Engineer: Which surface of this bacterial DUF1971 domain-containing protein does the nanobody cover?

Target: MNSLPDHVQQYSTSPVFTEETVPKGLLKNHNTKSGVWGLICVSEGELEYTIEDKEVHILNPNKKGVVEPEIKHHIKPLGSVSFYIKFFK

Starting nanobody: QVQLQESGGGLVQAGGSLRLSCAASGNIDDDIVLGWYRQAPGKEREFVAGIYLTATKNADSVKGRFTISRDNAKNTVYLQMNSLKPEDTAVYYCAAFDPSEFHQYWGQGTQVTVSS

In silico complex, binder last:
């Protein structure tokens, strides 16, 4: 998982989601927009973050998920979780 | 692409009511998370209410006073604000999170001012 480039700046953030409120589209493979980076921030619990067939990461309050532009990815709650996404360009 | 346009803001006396509307256009499907946020001067933008499919959620500060609803035929989201307080004064933003694009859309905002 690559780190955020030094030159991108946050321009938006998602709602806070839980295992009960996460929209179905995040649970299936989907792509990020061209030129847009995401940062998955877990406030409580654990979240499985899968980058296509290459990498699987367990996210928690101490480990954020970097989402590169145009990558195919999805998430899966691992029990009770609270998380949100920051967007950078 | 999703575009959002708020309306219905204005000046109202404390204890009064307003209904905000948000017209959504573009690639709208039923997996989009819609909501209302607000930002008072010098403060961070804060969540007010959200709707996903038929499920709704309100911030604790507006629970029992504000109601979010959706008219699918008009692609419009409403925020019914009752028992307004001066503390509710803010710019109110309509927001849409599109999980298929992994993207958050914002409207330009509408001013709500509650006079004492």
């Amino acid at each position: 998982m690559n780190s955020l480039p030094d030159h991108v700046q946050q321009y938006s953030t998602s709602p806070v989601f839980t295992e009960e409120t996460v929209p179905k589209g995040l649970l299936k493979n989907h792509n990020t927009k061209s030129g847009v980076w995401g940062l998955i921030c877990v406030s409580e619990g654990e979240l499985e973050y899968t980058i296509e067939d290459k990498e699987v990461h367990i996210l928690n309050p101490n480990k954020k998920g970097v989402v590169e532009p145009e990558i195919k990815h999805h998430i899966k709650p691992l029990g009770s979780v609270s998380f949100y996404i920051k967007f950078f360009k | 692409q999703v575009q959002l346009q708020e309306s219905g803001g204005g000046l109202v006396q404390a204890g009064g009511s307003l209904r905000l509307s948000c017209a959504a256009s573009g690639n709208i499907d039923d997996d989009i998370v819609l909501g209302w946020y607000r930002q008072a001067p010098g403060k961070e933008r804060e969540f007010v209410a959200g709707i996903y499919l038929t499920a709704t959620k309100n911030a604790d500060s507006v629970k029992g006073r504000f109601t979010i609803s959706r008219d699918n035929a008009k692609n419009t989201v409403y925020l019914q604000m009752n028992s307004l307080k001066p503390e509710d004064t803010a710019v109110y933003y309509c927001a849409a999170f599109d999980p298929s694009e992994f993207h958050q859309y914002w409207g330009q905002g509408t001013q709500v001012t509650v006079s004492s």

Analyst: It covers the target's S14 to P23 loop, the K24 to L26 helix, the H30 to K33 loop and nearby strand residues such as F87. Numbering is sequential along each chain, with no antibody scheme. Every structure and effect on binding here is a model's prediction rather than a measurement. Each variant is compared with the reference, the best design so far.

Engineer: What does D31R in the binder's CDR1 do?

Analyst: Computed binding is essentially unchanged, so D31 stays. The aspartate rests against target K24 and hydrogen-bonds to the backbone of K24 and G25, while arginine only grazes P23. The contacts don't explain why that loss is tolerated.

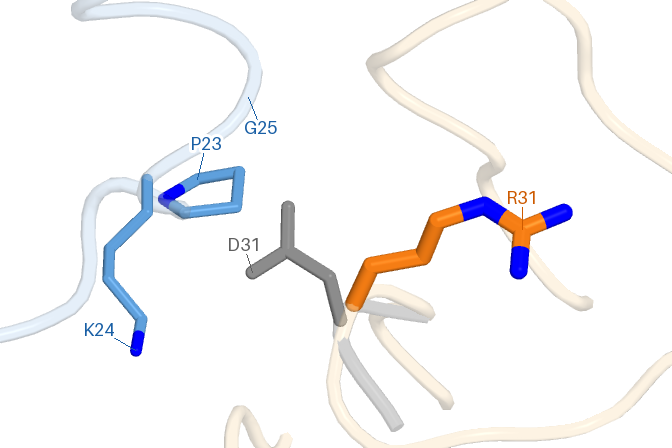
D31R beside target P23, K24 and G25, with the old side chain gray, the new one orange and target residues blue. Dashes in these pictures mark polar contacts in a single prediction; some don't hold up in repeat predictions, and the text doesn't count them.

Engineer: And Y52D, in CDR2?

Analyst: The calculation strongly disfavors it. Tyrosine lies against target P23 and hydrogen-bonds to the K24 backbone. The variant cannot be placed reliably, but aspartate may be too short and too costly to bury beside proline.

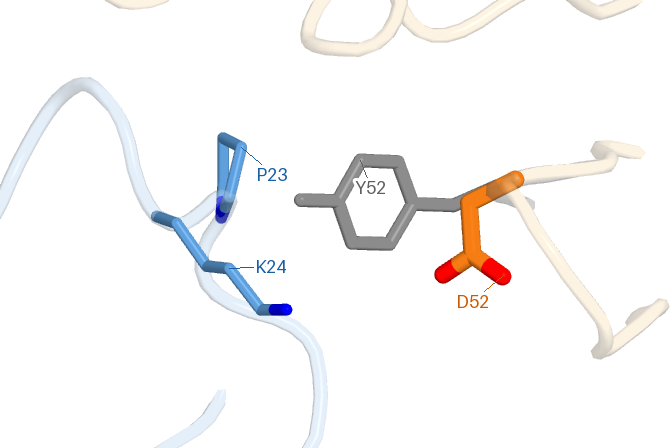
Y52D laid onto the reference pose, with target P23 and K24.

Engineer: What about Y52F?

Analyst: That is expected to be a weaker binder. Phenylalanine keeps the ring but lacks the hydroxyl, so losing the hydrogen bond to target K24 is a plausible cause, though the pose is uncertain.

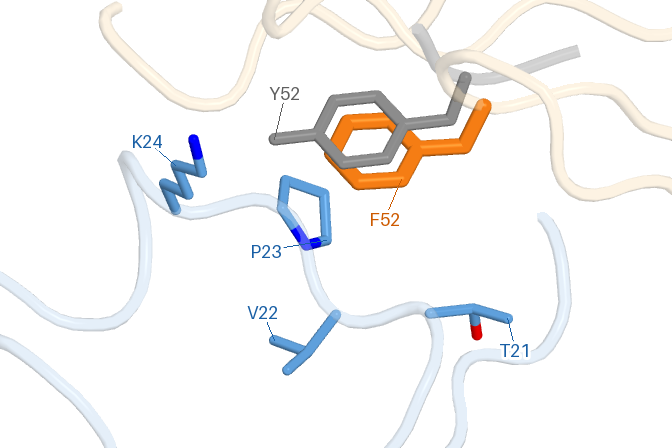
Y52F with target T21, V22, P23 and K24.

Engineer: How does F97T in CDR3 fare?

Analyst: Computed binding goes down. Binder F97 spans target S14, P15, F17, P23, L26 and F87, a largely nonpolar patch. The variant has no dependable pose, but threonine probably covers too little of that surface.

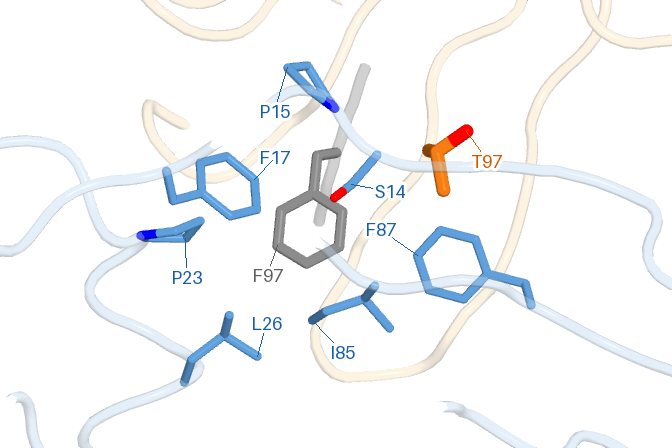
F97T with target P15, F17, P23, L26 and F87.

Engineer: And E101Y, in the same loop?

Analyst: It is computed to be neutral, and E101 stays. Tyrosine still touches target K33 but gives up the salt bridge. Elsewhere, binder A55 meets target E20 and binder K57 meets target T18, which may compensate.

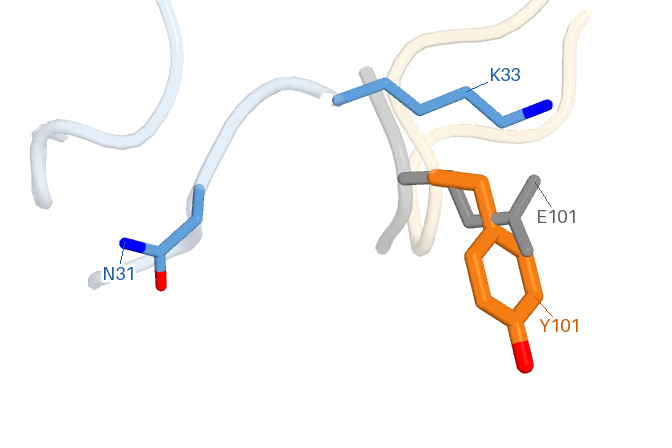
E101Y with target N31 and K33.

Engineer: What happens with F97I?

Analyst: It is computed to be unfavorable. Isoleucine is hydrophobic, but its branched shape may not replace a flat ring against target P15, F17 and F87. Its own contacts are uncertain.

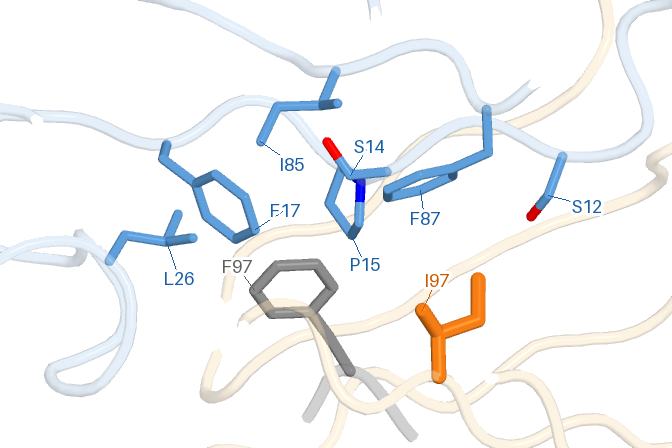
F97I with target S14, P15, F17, L26 and F87.

Engineer: What does Y52K give?

Analyst: Computed binding goes up sharply, and this variant becomes the reference. Lysine gives up the hydrogen bond to target K24 and lies along T21, V22 and P23. Binder A55 and K57 gain contacts with target E20 and T18, while CDR3 loses F97's contact with target L26, P99's with G25 and E101's salt bridge to K33. A long, flexible side chain may let CDR2 settle better against the target loop.

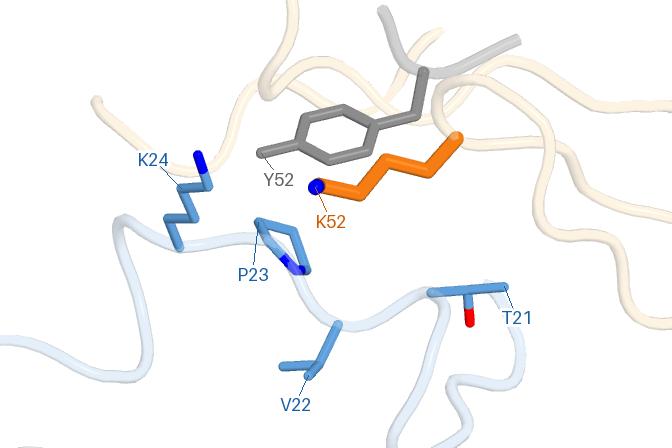
Y52K with target T21, V22, P23 and K24.

Engineer: And K57W, also in CDR2?

Analyst: This is expected to be a much weaker binder. The lysine lies against target V16 and T18. A rigid indole may not fit there, although the model finds no convincing arrangement to inspect.

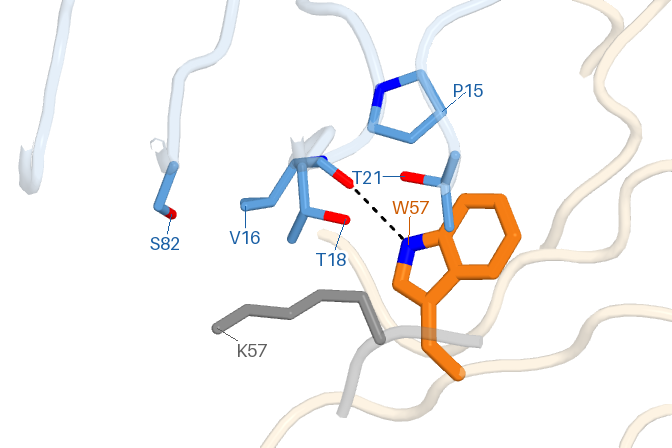
K57W with target P15, V16, T18, T21 and S82.

Engineer: How about P99T in CDR3?

Analyst: It is disfavored by the calculation. Both residues touch target P23 and L26, so the contacts offer no explanation. Proline's restricted backbone may help hold CDR3 in shape.

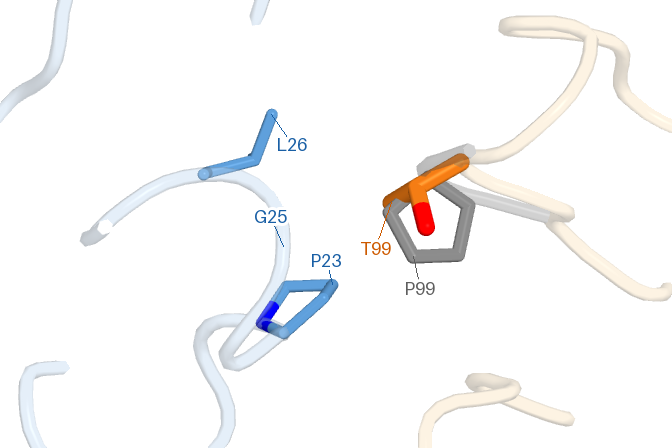
P99T with target P23, G25 and L26.

Engineer: What about F97S?

Analyst: Computed binding drops steeply, and the pose becomes unreliable. Small, polar serine presumably leaves the patch around target P15, F17 and F87 uncovered. Together with threonine and isoleucine, it suggests this position needs a large aromatic side chain.

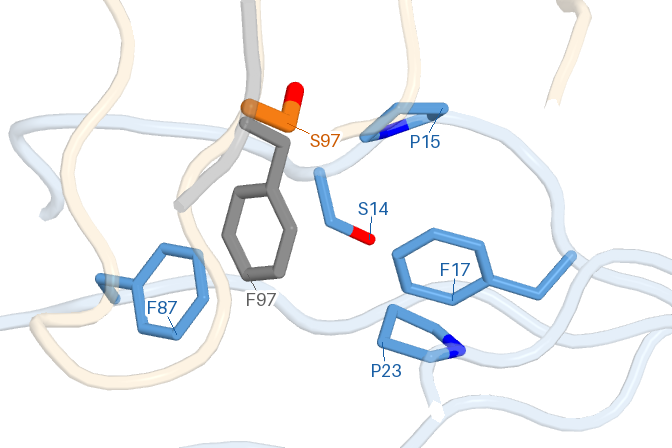
F97S with target S14, P15, F17, P23 and F87.

Engineer: And D31V in CDR1?

Analyst: It is computed to be highly unfavorable, with no trustworthy pose. Valine's side chain cannot hydrogen-bond to the backbone of target K24 and G25. Yet arginine lost those bonds harmlessly, so either valine's nonpolar, branched shape is the problem or the bonds matter more with binder K52 present.

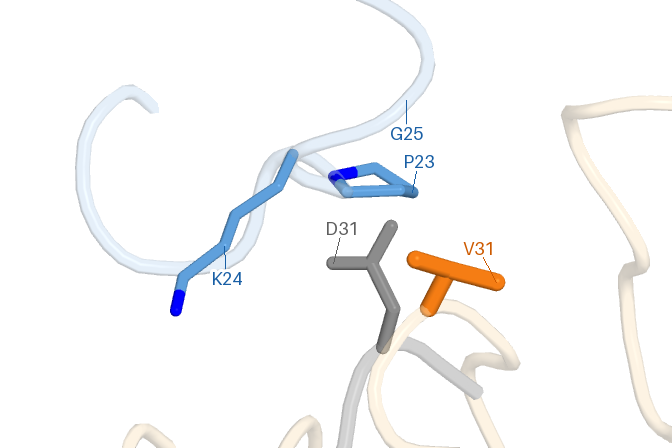
D31V with target P23, K24 and G25.

Engineer: What does F102D in CDR3 do?

Analyst: The calculation favors it, and it joins Y52K in the reference. Phenylalanine touched target L26, H30, T32, H73 and F87. Aspartate keeps the F87 contact and hydrogen-bonds to H30, while binder F97 loses touch with target P23. This partly polar site may prefer a hydrogen bond acceptor to a bulky ring.

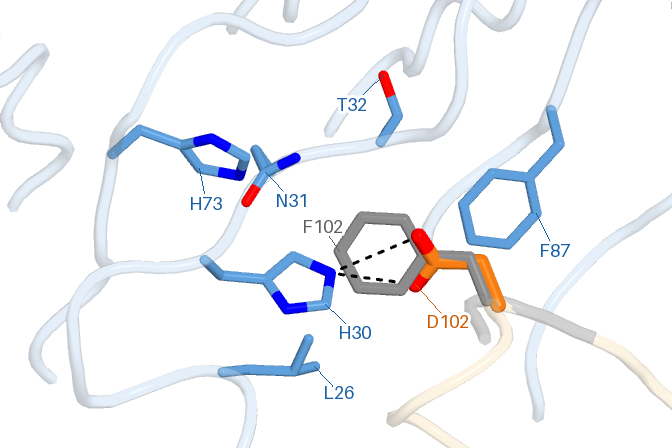
F102D with target L26, H30, T32, H73 and F87.

Engineer: How about I32F in CDR1?

Analyst: It is expected to be a stronger binder, so the edit is carried forward. Neither residue makes lasting contact with the target, and binder P99 loses its contact with target L26. The contacts don't explain the gain, though an effect on the binder's own loop shape is possible.

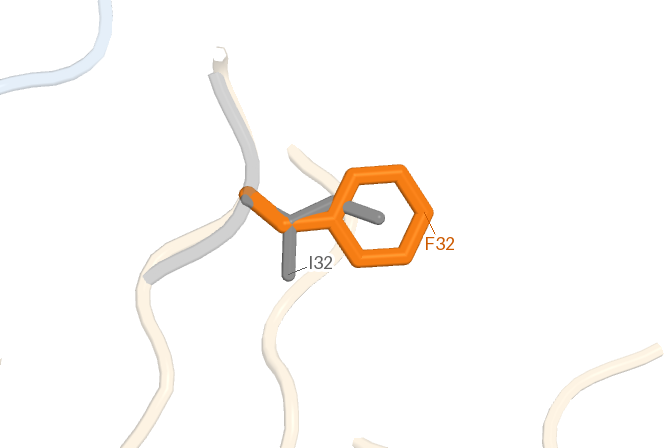
I32F, with no target residue close enough to be drawn.

Engineer: And P99F?

Analyst: That is strongly disfavored by the calculation. Proline now touches only target P23, and phenylalanine's placement is unresolved. As with threonine, the loop may miss proline's rigidity, and the extra bulk could add crowding.

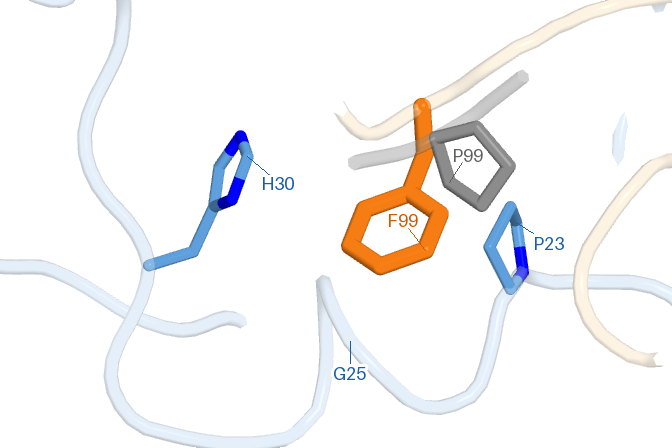
P99F with target P23, G25 and H30.

Engineer: What happens with the reversal D102F?

Analyst: Computed binding goes down by a large margin. The ring touches target L26, H30, T32 and F87, and binder F97 regains target P23, but the hydrogen bond to H30 disappears. That bond appears to be worth more here than broader packing.

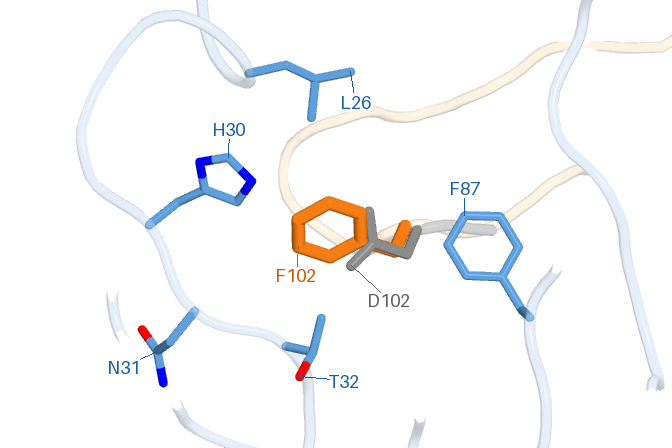
D102F with target L26, H30, N31, T32 and F87.

Engineer: And the reversal K52Y?

Analyst: It is computed to be unfavorable, so K52 stays. Tyrosine keeps the contacts with target T21, V22 and P23 and restores the K24 backbone hydrogen bond. Binder P99 also regains target L26, and binder D60 no longer sits near the like-charged target E44. These changes look helpful, so the contacts don't account for the preference for lysine.

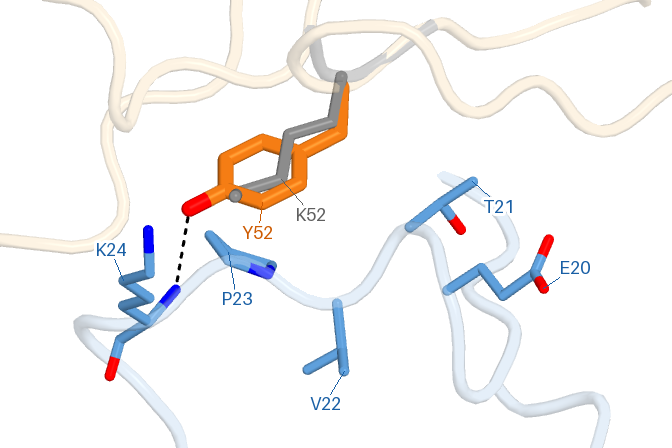
K52Y with target E20, T21, V22, P23 and K24.

Engineer: Which design comes out best overall?

Analyst: The one carrying I32F, Y52K and F102D. It is expected to be a much stronger binder than the start, and its interface is predicted with confidence.

Final nanobody: QVQLQESGGGLVQAGGSLRLSCAASGNIDDDFVLGWYRQAPGKEREFVAGIKLTATKNADSVKGRFTISRDNAKNTVYLQMNSLKPEDTAVYYCAAFDPSEDHQYWGQGTQVTVSS

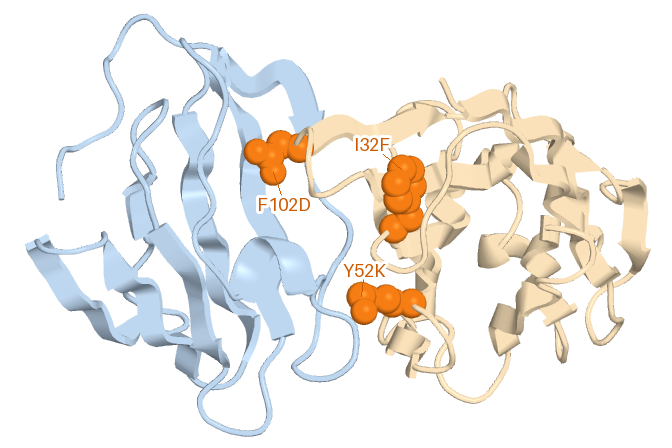
The whole final complex, with the target pale blue, the binder pale orange and the side chains changed by I32F, Y52K and F102D as orange spheres.

Engineer: So what does this target want from a binder?

Analyst: The predictions favor an aromatic center with polar contacts around it. Binder F97 covers target P15, F17 and F87, with binder V33 and framework F47 packing nearby, though neither of those was varied. Binder D31 hydrogen-bonds to the backbone of target K24 and G25, and binder D102 to target H30. Lysines suit binder positions 52 and 57, along the target loop from V16 to P23. Proline is preferred at 99 and phenylalanine at 32, possibly for loop shape, while 101 tolerates tyrosine in place of its salt-bridging glutamate in the starting design.

They disfavor shrinking F97, replacing P99, and placing valine at 31, tryptophan at 57, or aspartate or phenylalanine at 52. At 52 and 102, they favor lysine and aspartate over the original aromatic rings, even where those rings make more contacts.